# Substitutions at an antibody interface with a DUF4115 protein

The target was a bacterial DUF4115 domain-containing protein, possibly a single domain of it: MAGRKLFTNASPYSMAISLVIRASEDPRNQAGTKEFTLNSNQSQWQDYGDNINIYLNGIKLAAMFNGQMLGQQYIVIVRGSSLDNQLNTRNGVDFAFTSGNFTLSTRQVN

The starting design was an antibody Fv: VH: EVQLVESGGGLVQPGRSLRLSCTASGFTFNNGFTSWVRQAPGKGLEWVAEIGPKLYKYHTEYAESVKGRFTISRDDSKSIVYLQMNSLRTEDTALYYCTREQADDVDFNENDFALVIVWGKGTTVTVSS VL: DIQMTQSPSSVSASVGDRVTITCRASQSVNNYLNWYQQKPGKAPKLLIYAASNLQSGVPSRFSGSGSGTDFTLTISSLQPEDFASYFCQQLGSYPYTFGGGTKVEME

Co-folded model of the target and the binder:
């Protein structure tokens, strides 16, 4: 059973998102990426990985802001970090834009 | 301050068993990875086994030299990790360190992270006739 | 298993010297490589994680570089307390193998 999350873009900008998929359970091993787009105020369920690669090593996003491309990434550097825990124990990811910066938060979706 | 204390080492005959314990103290370790690393007298370091936290479904991995003979397990309520060593051989003679890899609880939106790696003092296992 | 070839096995150096230690992995470990210092009778101490990140409390004379298969630990100006053994460890793939070690000793 692949990994599955609801992604929500709560920002005013369309986003290109790349999921960095973990090989098995170690963030040091990668099993490729998955790309999708997420319009402003859009939510999408996304399946990623496969029956053994169900976790994420990170999320990269790119958005157009005032005609310029802005990039942000959230990469697990340390196993068991807050990012690792939140990405891999919760099935909802929300992107927002506040005070000139993108932010990522997580939640549990029923 | 995070500390690890190993215990359970000793002198045993080949073919016998020992159980090592690694007791952690300090703040919460439920999201940390615990490994056993051994160092034979006058030799380098050899990774032996690892157990992941609940997030990793307590996944275990073993060096080929110990697979099928050693079992790593953990009890989060007591902050203890065990290494059950069965069918011991003379080549298992070493100082056994317990190590813990753990992140501090930081806000990833602030682009801040911290790594904590802790080693215990080790416990000696001697396997001889 | 990923084999870690660490060189040199020993180096004689004086205080103030630049010391360079290398590790080569038999296959890529991306940036997942740690460097440790070990003094006699003591457990190893982490110096560098993820190839180039200096651990908190480690002096800035230590630096790490490399990715993939070739990695370097550099001590820019050796101090008396730096005479010790140094080990690399790859954490890219189980089992998480160590290099054979480098003893840095006073000339």
């Amino acid at each position: 059973m692949a990994g599955r999350k609801l992604f929500t873009n709560a920002s005013p900008y369309s986003m290109a998102i790349s999921l960095v998929i973990r090989a098995s359970e170690d963030p040091r091993n990668q099993a490729g990426t998955k790309e999708f787009t997420l319009n402003s105020n859009q939510s999408q369920w996304q399946d990623y990985g496969d029956n053994i690669n169900i976790y994420l090593n990170g999320i990269k996003l790119a958005a157009m802001f005032n005609g310029q491309m802005l990039g942000q990434q959230y990469i697990v550097i340390v196993r068991g970090s807050s990012l690792d825990n939140q990405l891999n124990t919760r099935n909802g990811v929300d992107f927002a834009f506040t005070s000139g910066n993108f932010t990522l938060s997580t939640r549990q979706v029923n | 301050e995070v500390q690890l204390v190993e215990s359970g080492g000793g002198l045993v005959q080949p073919g016998r068993s020992l159980r090592l314990s690694c007791t952690a103290s300090g703040f919460t370790f439920n999201n940390g990875f615990t490994s056993w690393v051994r160092q034979a007298p006058g030799k380098g370091l050899e990774w032996v086994a690892e157990i992941g936290p609940k997030l990793y479904k307590y996944h275990t991995e073993y060096a080929e030299s110990v697979k099928g003979r050693f079992t790593i397990s953990r009890d989060d309520s007591k902050s203890i990790v065990y290494l059950q060593m069965n069918s011991l051989r003379t080549e298992d003679t070493a100082l056994y360190y317990c190590t813990r890899e753990q992140a501090d609880d930081v806000d990833f939106n602030e682009n801040d992270f911290a790594l904590v790696i802790v080693w215990g003092k080790g416990t000696t296992v001697t396997v001889s006739s | 298993d990923i084999q870690m070839t660490q060189s040199p096995s020993s180096v004689s150096a004086s205080v103030g010297d630049r010391v360079t230690i290398t590790c080569r992995a038999s296959q890529s470990v991306n940036n997942y490589l740690n460097w440790y210092q070990q003094k006699p009778g003591k457990a190893p101490k982490l110096l560098i994680y993820a190839a180039s990140n200096l651990q908190s409390g480690v002096p800035s004379r230590f630096s790490g570089s490399g990715s993939g298969t070739d990695f370097t630990l550099t001590i820019s100006s050796l101090q008396p307390e730096d005479f010790a053994s140094y080990f690399c460890q790859q954490l890219g793939s189980y089992p998480y193998t160590f290099g054979g070690g480098t003893k840095v000793e006073m000339e």

The site centered on the target loop from Val76 to Ser81 and the helix following it, flanked by a second loop carrying Arg28 and a strand carrying Thr103 and Leu104. All structures and binding outcomes described here were predicted by computer, and none was measured in an experiment.

Antibody residues are marked VH or VL and numbered sequentially along each chain; unmarked residues belong to the target. Each variant was built on, and compared with, the best design so far, called the template.

## The loops and helix around target Arg79

VH Phe33Glu/Leu55Phe replaced a ring lying against Arg79 and a leucine touching Asp84, Asn85 and Asn88. The pair was predicted to be very harmful. No reliable binding geometry emerged, but a negative charge may have been a poor replacement for a flat surface beside the arginine.

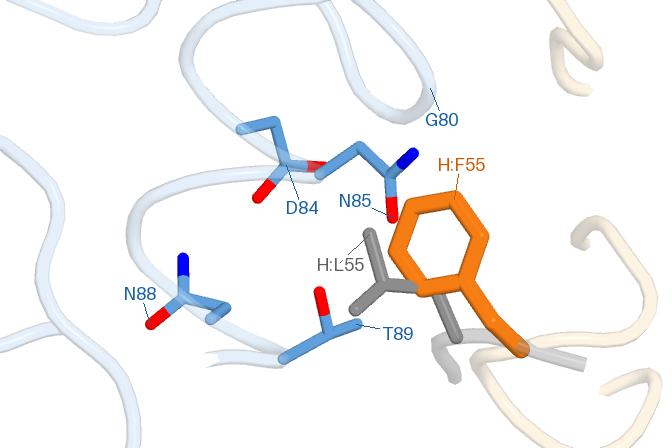
VH Leu55Phe is shown near target Asp84, Asn85 and Asn88, with the old side chain gray, the new one orange and target residues blue. Here and below, any dashes link polar atoms that lie close in one sampled model; the text follows the consensus of the predictions, so the two can differ.

VH Phe33Asp/Leu55His altered the same contacts with Arg79 and the helix. The calculation strongly disfavored it. The complex was again poorly defined, possibly because the ring beside Arg79 was missing here too.

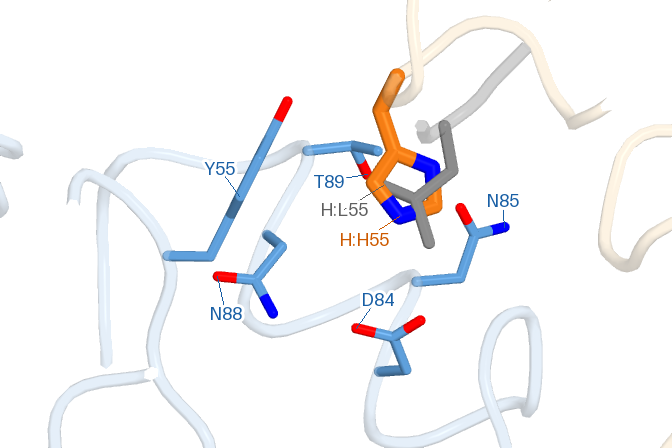
VH Leu55His is shown with target Tyr55, Asp84, Asn85 and Asn88.

VH Leu55Phe/VL Tyr32Leu changed the helix contact and a tyrosine resting on Arg28. This variant was predicted to be damaging. Its placement was uncertain, though it may have suffered from losing aromatic packing against that arginine.

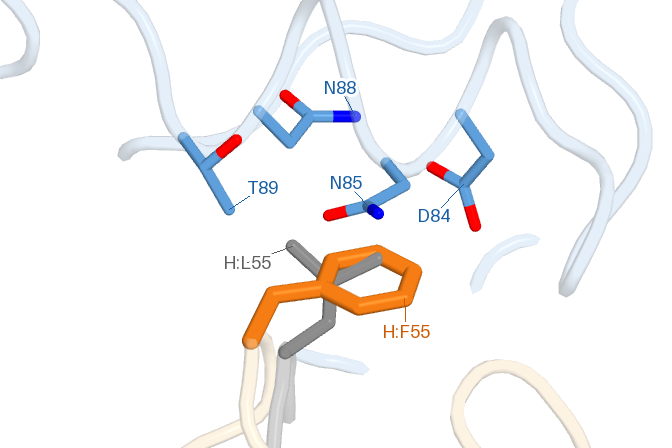
VH Leu55Phe appears beside target Asp84, Asn85, Asn88 and Thr89.

## CDR-H3 and the target strand

VH Phe33Trp/Asn109Gly enlarged the ring on Arg79 and removed a side chain from a residue that touched Thr103 and hydrogen-bonded to the Leu104 backbone. It was predicted to be severely damaging. No dependable structure resulted; crowding by the indole and added loop flexibility from glycine were both possible causes.

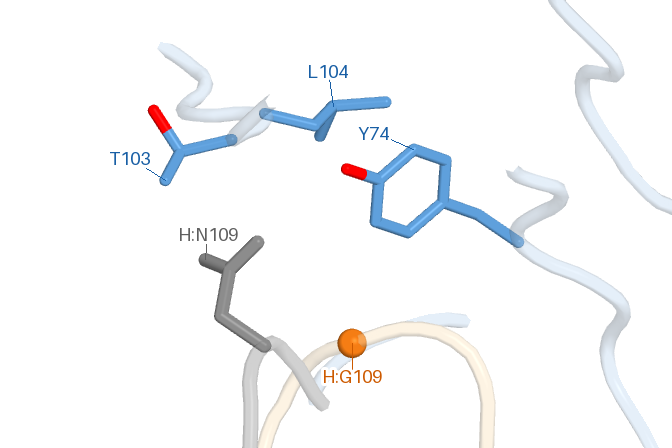
VH Asn109Gly is shown with target Tyr74, Thr103 and Leu104.

VH Asp105Glu/Phe108Met lengthened an aspartate that grazed Ser82 and replaced a ring nestled among Ser82, Leu83, Gln86 and Leu104. The variant was disfavored by the calculation. Its contacts could not be assigned, but flexible methionine may have filled this partly hydrophobic patch less well.

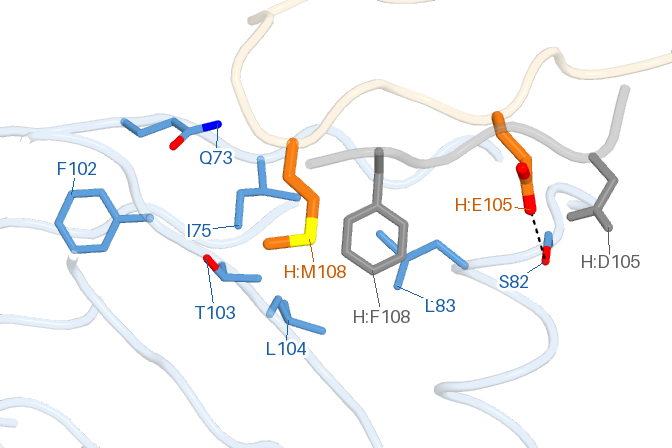
VH Asp105Glu/Phe108Met is shown near target Ser82, Leu83, Phe102 and Leu104.

VH Asn109Gly/VL Leu91Glu changed the strand contact and a leucine lying against Arg28. The combination was predicted to be harmful. Without a trustworthy model of the complex, the contacts offered no explanation.

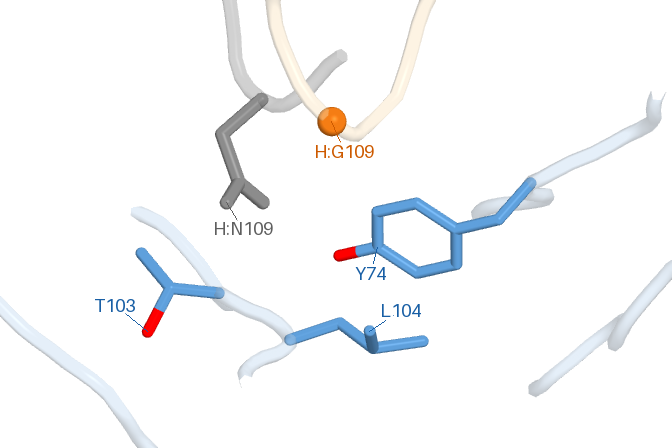
Target Tyr74, Thr103 and Leu104 are drawn around VH Asn109Gly.

VH Ala103Glu/Asn109Gly paired the same strand substitution with replacement of an alanine touching Val78 and Ser81. It was predicted to be tolerated, performing about as well as the template, which was retained. VH Glu103 kept the alanine's contacts and hydrogen-bonded to Ser82, while VH Gly109 made no lasting contact. The antibody shifted, so that VL Tyr32 bonded to the Arg28 backbone and VH Phe108 left Ser82, Leu83 and Gln86. Gains and losses may have cancelled out.

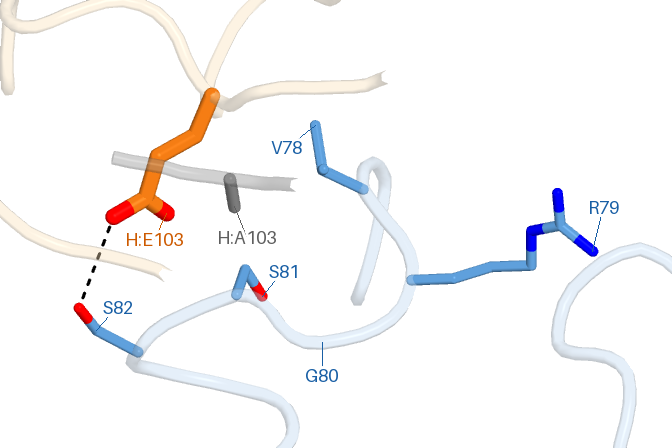
VH Ala103Glu is shown beside target Val78 through Ser82.

## The target helix and the two arginines

VH Leu55Phe/VL Leu91Glu replaced two leucines, one against Asp84, Asn85 and Asn88 and the other against Arg28. The calculation favored this variant, and it became the template. VH Phe55 lay across Gly80, Asp84, Asn85 and Thr89, and VL Glu91 formed a backbone hydrogen bond with Arg28. Three contacts disappeared: VH Tyr56 with Glu25, the VH Glu101 salt bridge to Arg28, and the VL Tyr96 hydrogen bond to Asp26.

Broader helix coverage and the new bond may have outweighed those losses. Both substitutions had appeared in disfavored variants with other partners, however, and neither could be credited alone.

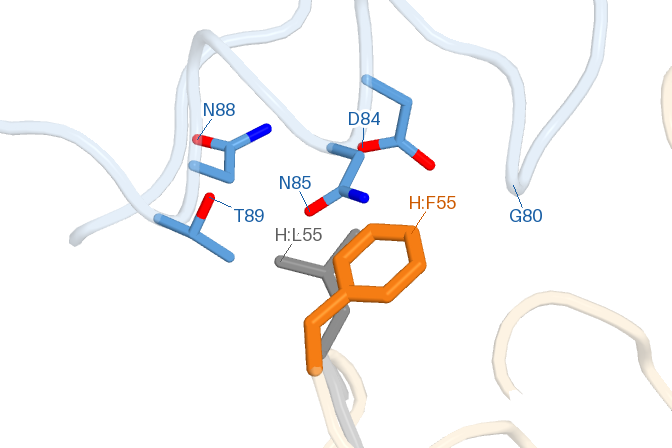
VH Leu55Phe is shown with target Gly80, Asp84, Asn85 and Thr89.

VH Phe33Tyr/Lys57Trp added a hydroxyl to the ring on Arg79 and replaced a lysine that only brushed target Tyr55. It was predicted to be highly damaging. No clear binding mode remained, and either bulkier side chain might have crowded the interface.

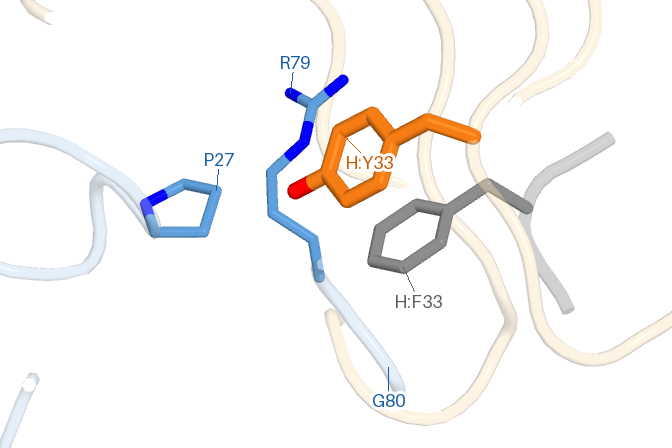
VH Phe33Tyr appears near target Pro27, Arg79 and Gly80.

VH Phe55Asp/Asn109Gln exchanged the ring on the helix for an acid and lengthened the residue contacting Thr103 and Leu104. The calculation heavily disfavored the pair. VH Gln109 preserved the strand contacts, but VH Asp55 had no stable partner. The antibody moved, and VH Tyr56 lost its packing on Asp84, although VH Glu101 regained its bridge to Arg28. Lost helix coverage, perhaps with repulsion from Asp84, was a likely cause.

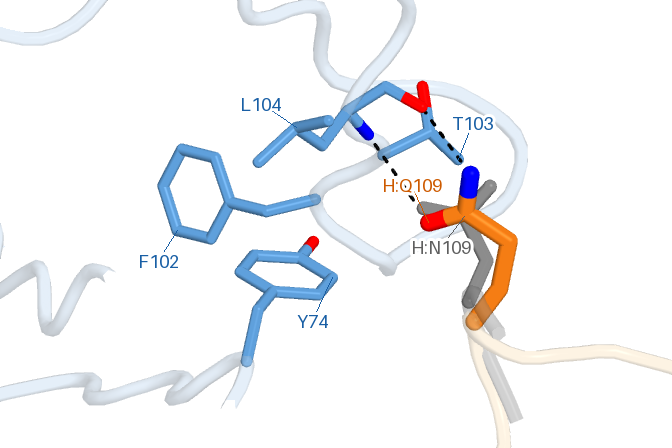
VH Asn109Gln is shown with target Tyr74, Phe102, Thr103 and Leu104.

VH Phe33Val/Tyr56Trp changed the ring on Arg79 and a tyrosine that hydrogen-bonded to Arg22 and Asp84 while touching Pro27. This was predicted to be harmful. VH Val33 still reached Arg79, and VH Trp56 contacted Pro27, Arg79 and Asp84, but the bond to Arg22 was gone. Despite gains elsewhere around Asp26, Arg28 and Arg79, CDR-H3 lost contacts with Ser81 and Ser82. These losses and the missing hydroxyl may have accounted for the result.

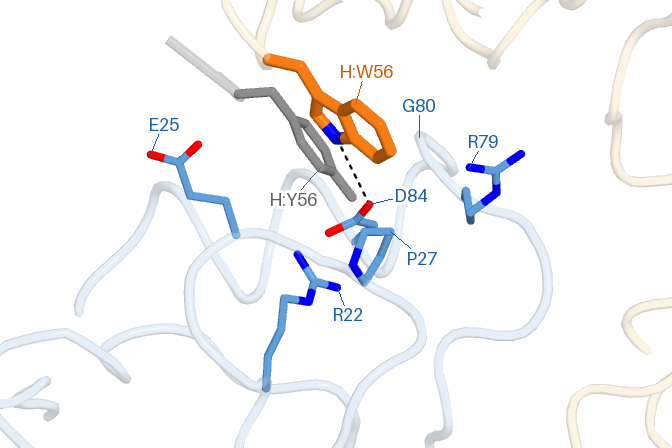
VH Tyr56Trp is shown among target Arg22, Pro27, Arg79 and Asp84.

## CDR-L3 and its VH neighbors at the central loop

VH Asn31His/VL Tyr94Gln replaced an asparagine in marginal contact with Gly80 and Asn85 and a tyrosine that, in this template, hydrogen-bonded to Arg79. It was disfavored by the calculation. Both new residues only skimmed the target, and VH Asp105 no longer packed against Ser81 and Ser82. Losing the Arg79 bond plausibly contributed.

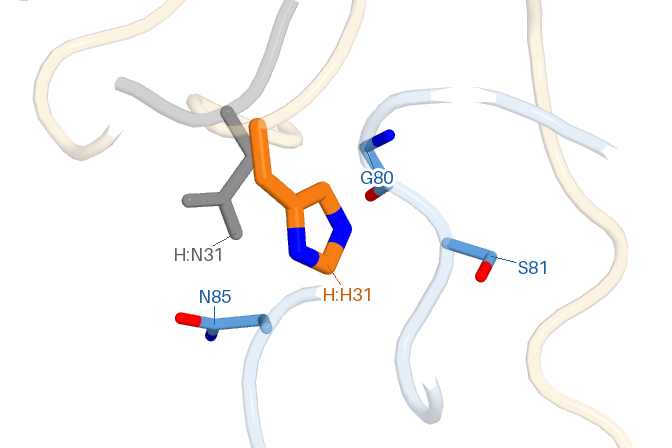
VH Asn31His appears with target Gly80, Ser81 and Asn85.

VH Glu50Gln/VL Tyr96Trp altered two partners of Arg79, which supplied a salt bridge and a hydrogen bond, respectively. The variant was predicted to be very harmful. It could not be placed reliably, perhaps because of the lost charge or the larger ring.

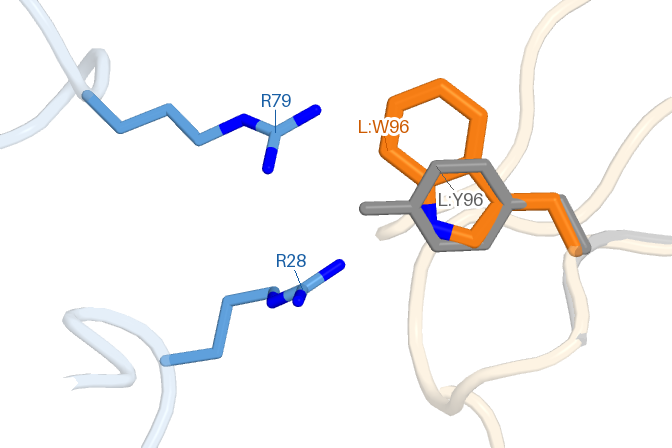
VL Tyr96Trp is shown near target Arg28 and Arg79, with the variant superimposed on the template's pose.

VH Glu50Trp/Tyr56Trp replaced the same salt-bridging acid and the tyrosine bonded to Arg22 and Asp84. The calculation strongly disfavored it. No credible complex was obtained, consistent with bulky indoles being ill suited to these charged partners.

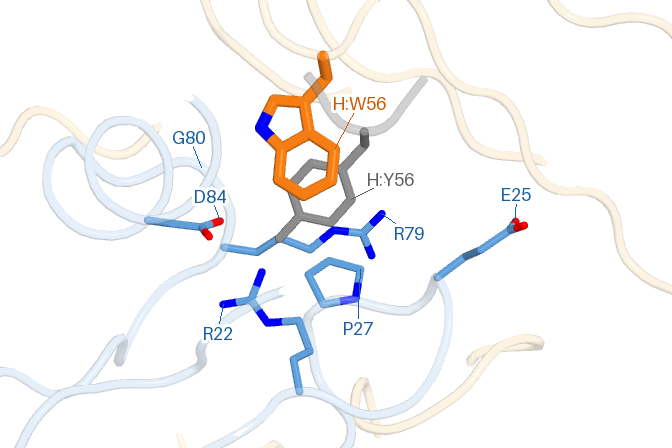
Target Arg22, Glu25, Pro27, Arg79 and Asp84 are drawn around VH Tyr56Trp.

VH Phe113Glu/VL Tyr96Phe replaced a ring resting on Ile77 and removed the hydroxyl from a tyrosine bonded to Arg79. The pair was predicted to be highly advantageous and was carried forward. VH Glu113 still touched Ile77, hydrogen-bonded to the backbones of Ile77 and Val78, and both packed against and bonded to Ser81. VL Phe96 lay against Arg79. The carboxylate probably satisfied loop hydrogen-bond donors that a phenyl ring could not, although neither substitution was tested alone.

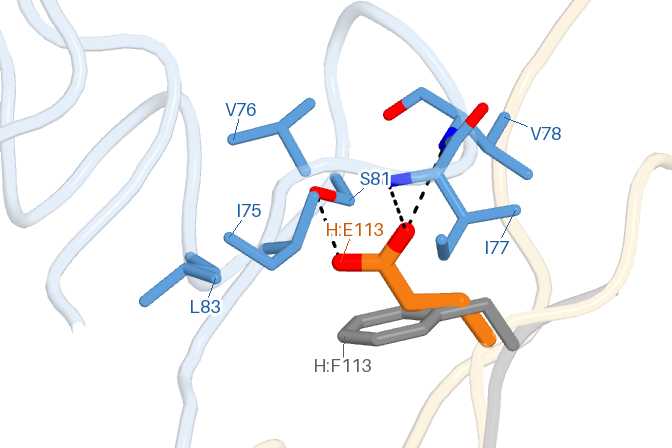
VH Phe113Glu is shown with target Ile77, Val78 and Ser81.

## The interface as a whole

The best design carried VH Leu55Phe/Phe113Glu and VL Leu91Glu/Tyr96Phe. It was strongly favored by the calculation over the starting design, and its interface was modelled with moderate confidence.

Its sequence was: VH: EVQLVESGGGLVQPGRSLRLSCTASGFTFNNGFTSWVRQAPGKGLEWVAEIGPKFYKYHTEYAESVKGRFTISRDDSKSIVYLQMNSLRTEDTALYYCTREQADDVDFNENDEALVIVWGKGTTVTVSS VL: DIQMTQSPSSVSASVGDRVTITCRASQSVNNYLNWYQQKPGKAPKLLIYAASNLQSGVPSRFSGSGSGTDFTLTISSLQPEDFASYFCQQEGSYPFTFGGGTKVEME

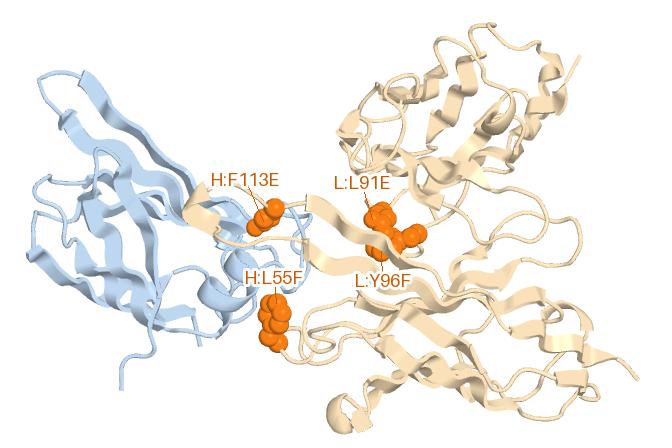
The whole complex is shown with the target pale blue, the antibody pale orange and the substituted side chains as orange spheres.

The predictions favored surrounding target Arg79 with acids at VH 50 and 101, phenylalanines at VH 33 and VL 96, and a hydrogen-bonding tyrosine at VL 94. At the helix, they favored VH Phe55 and Phe108 for packing and VH Tyr56 for bonding to Asp84 and nearby Arg22. VH Glu113 suited the central loop's backbone, VL Tyr32 and Glu91 engaged Arg28, and either asparagine or glutamine at VH 109 maintained the strand contacts.

The predictions argued against replacing VH Phe33 or VH Glu50, placing an acid at VH 55, and introducing tryptophan around Arg79. Because every substitution was made in a pair, these preferences for individual positions remained inferences.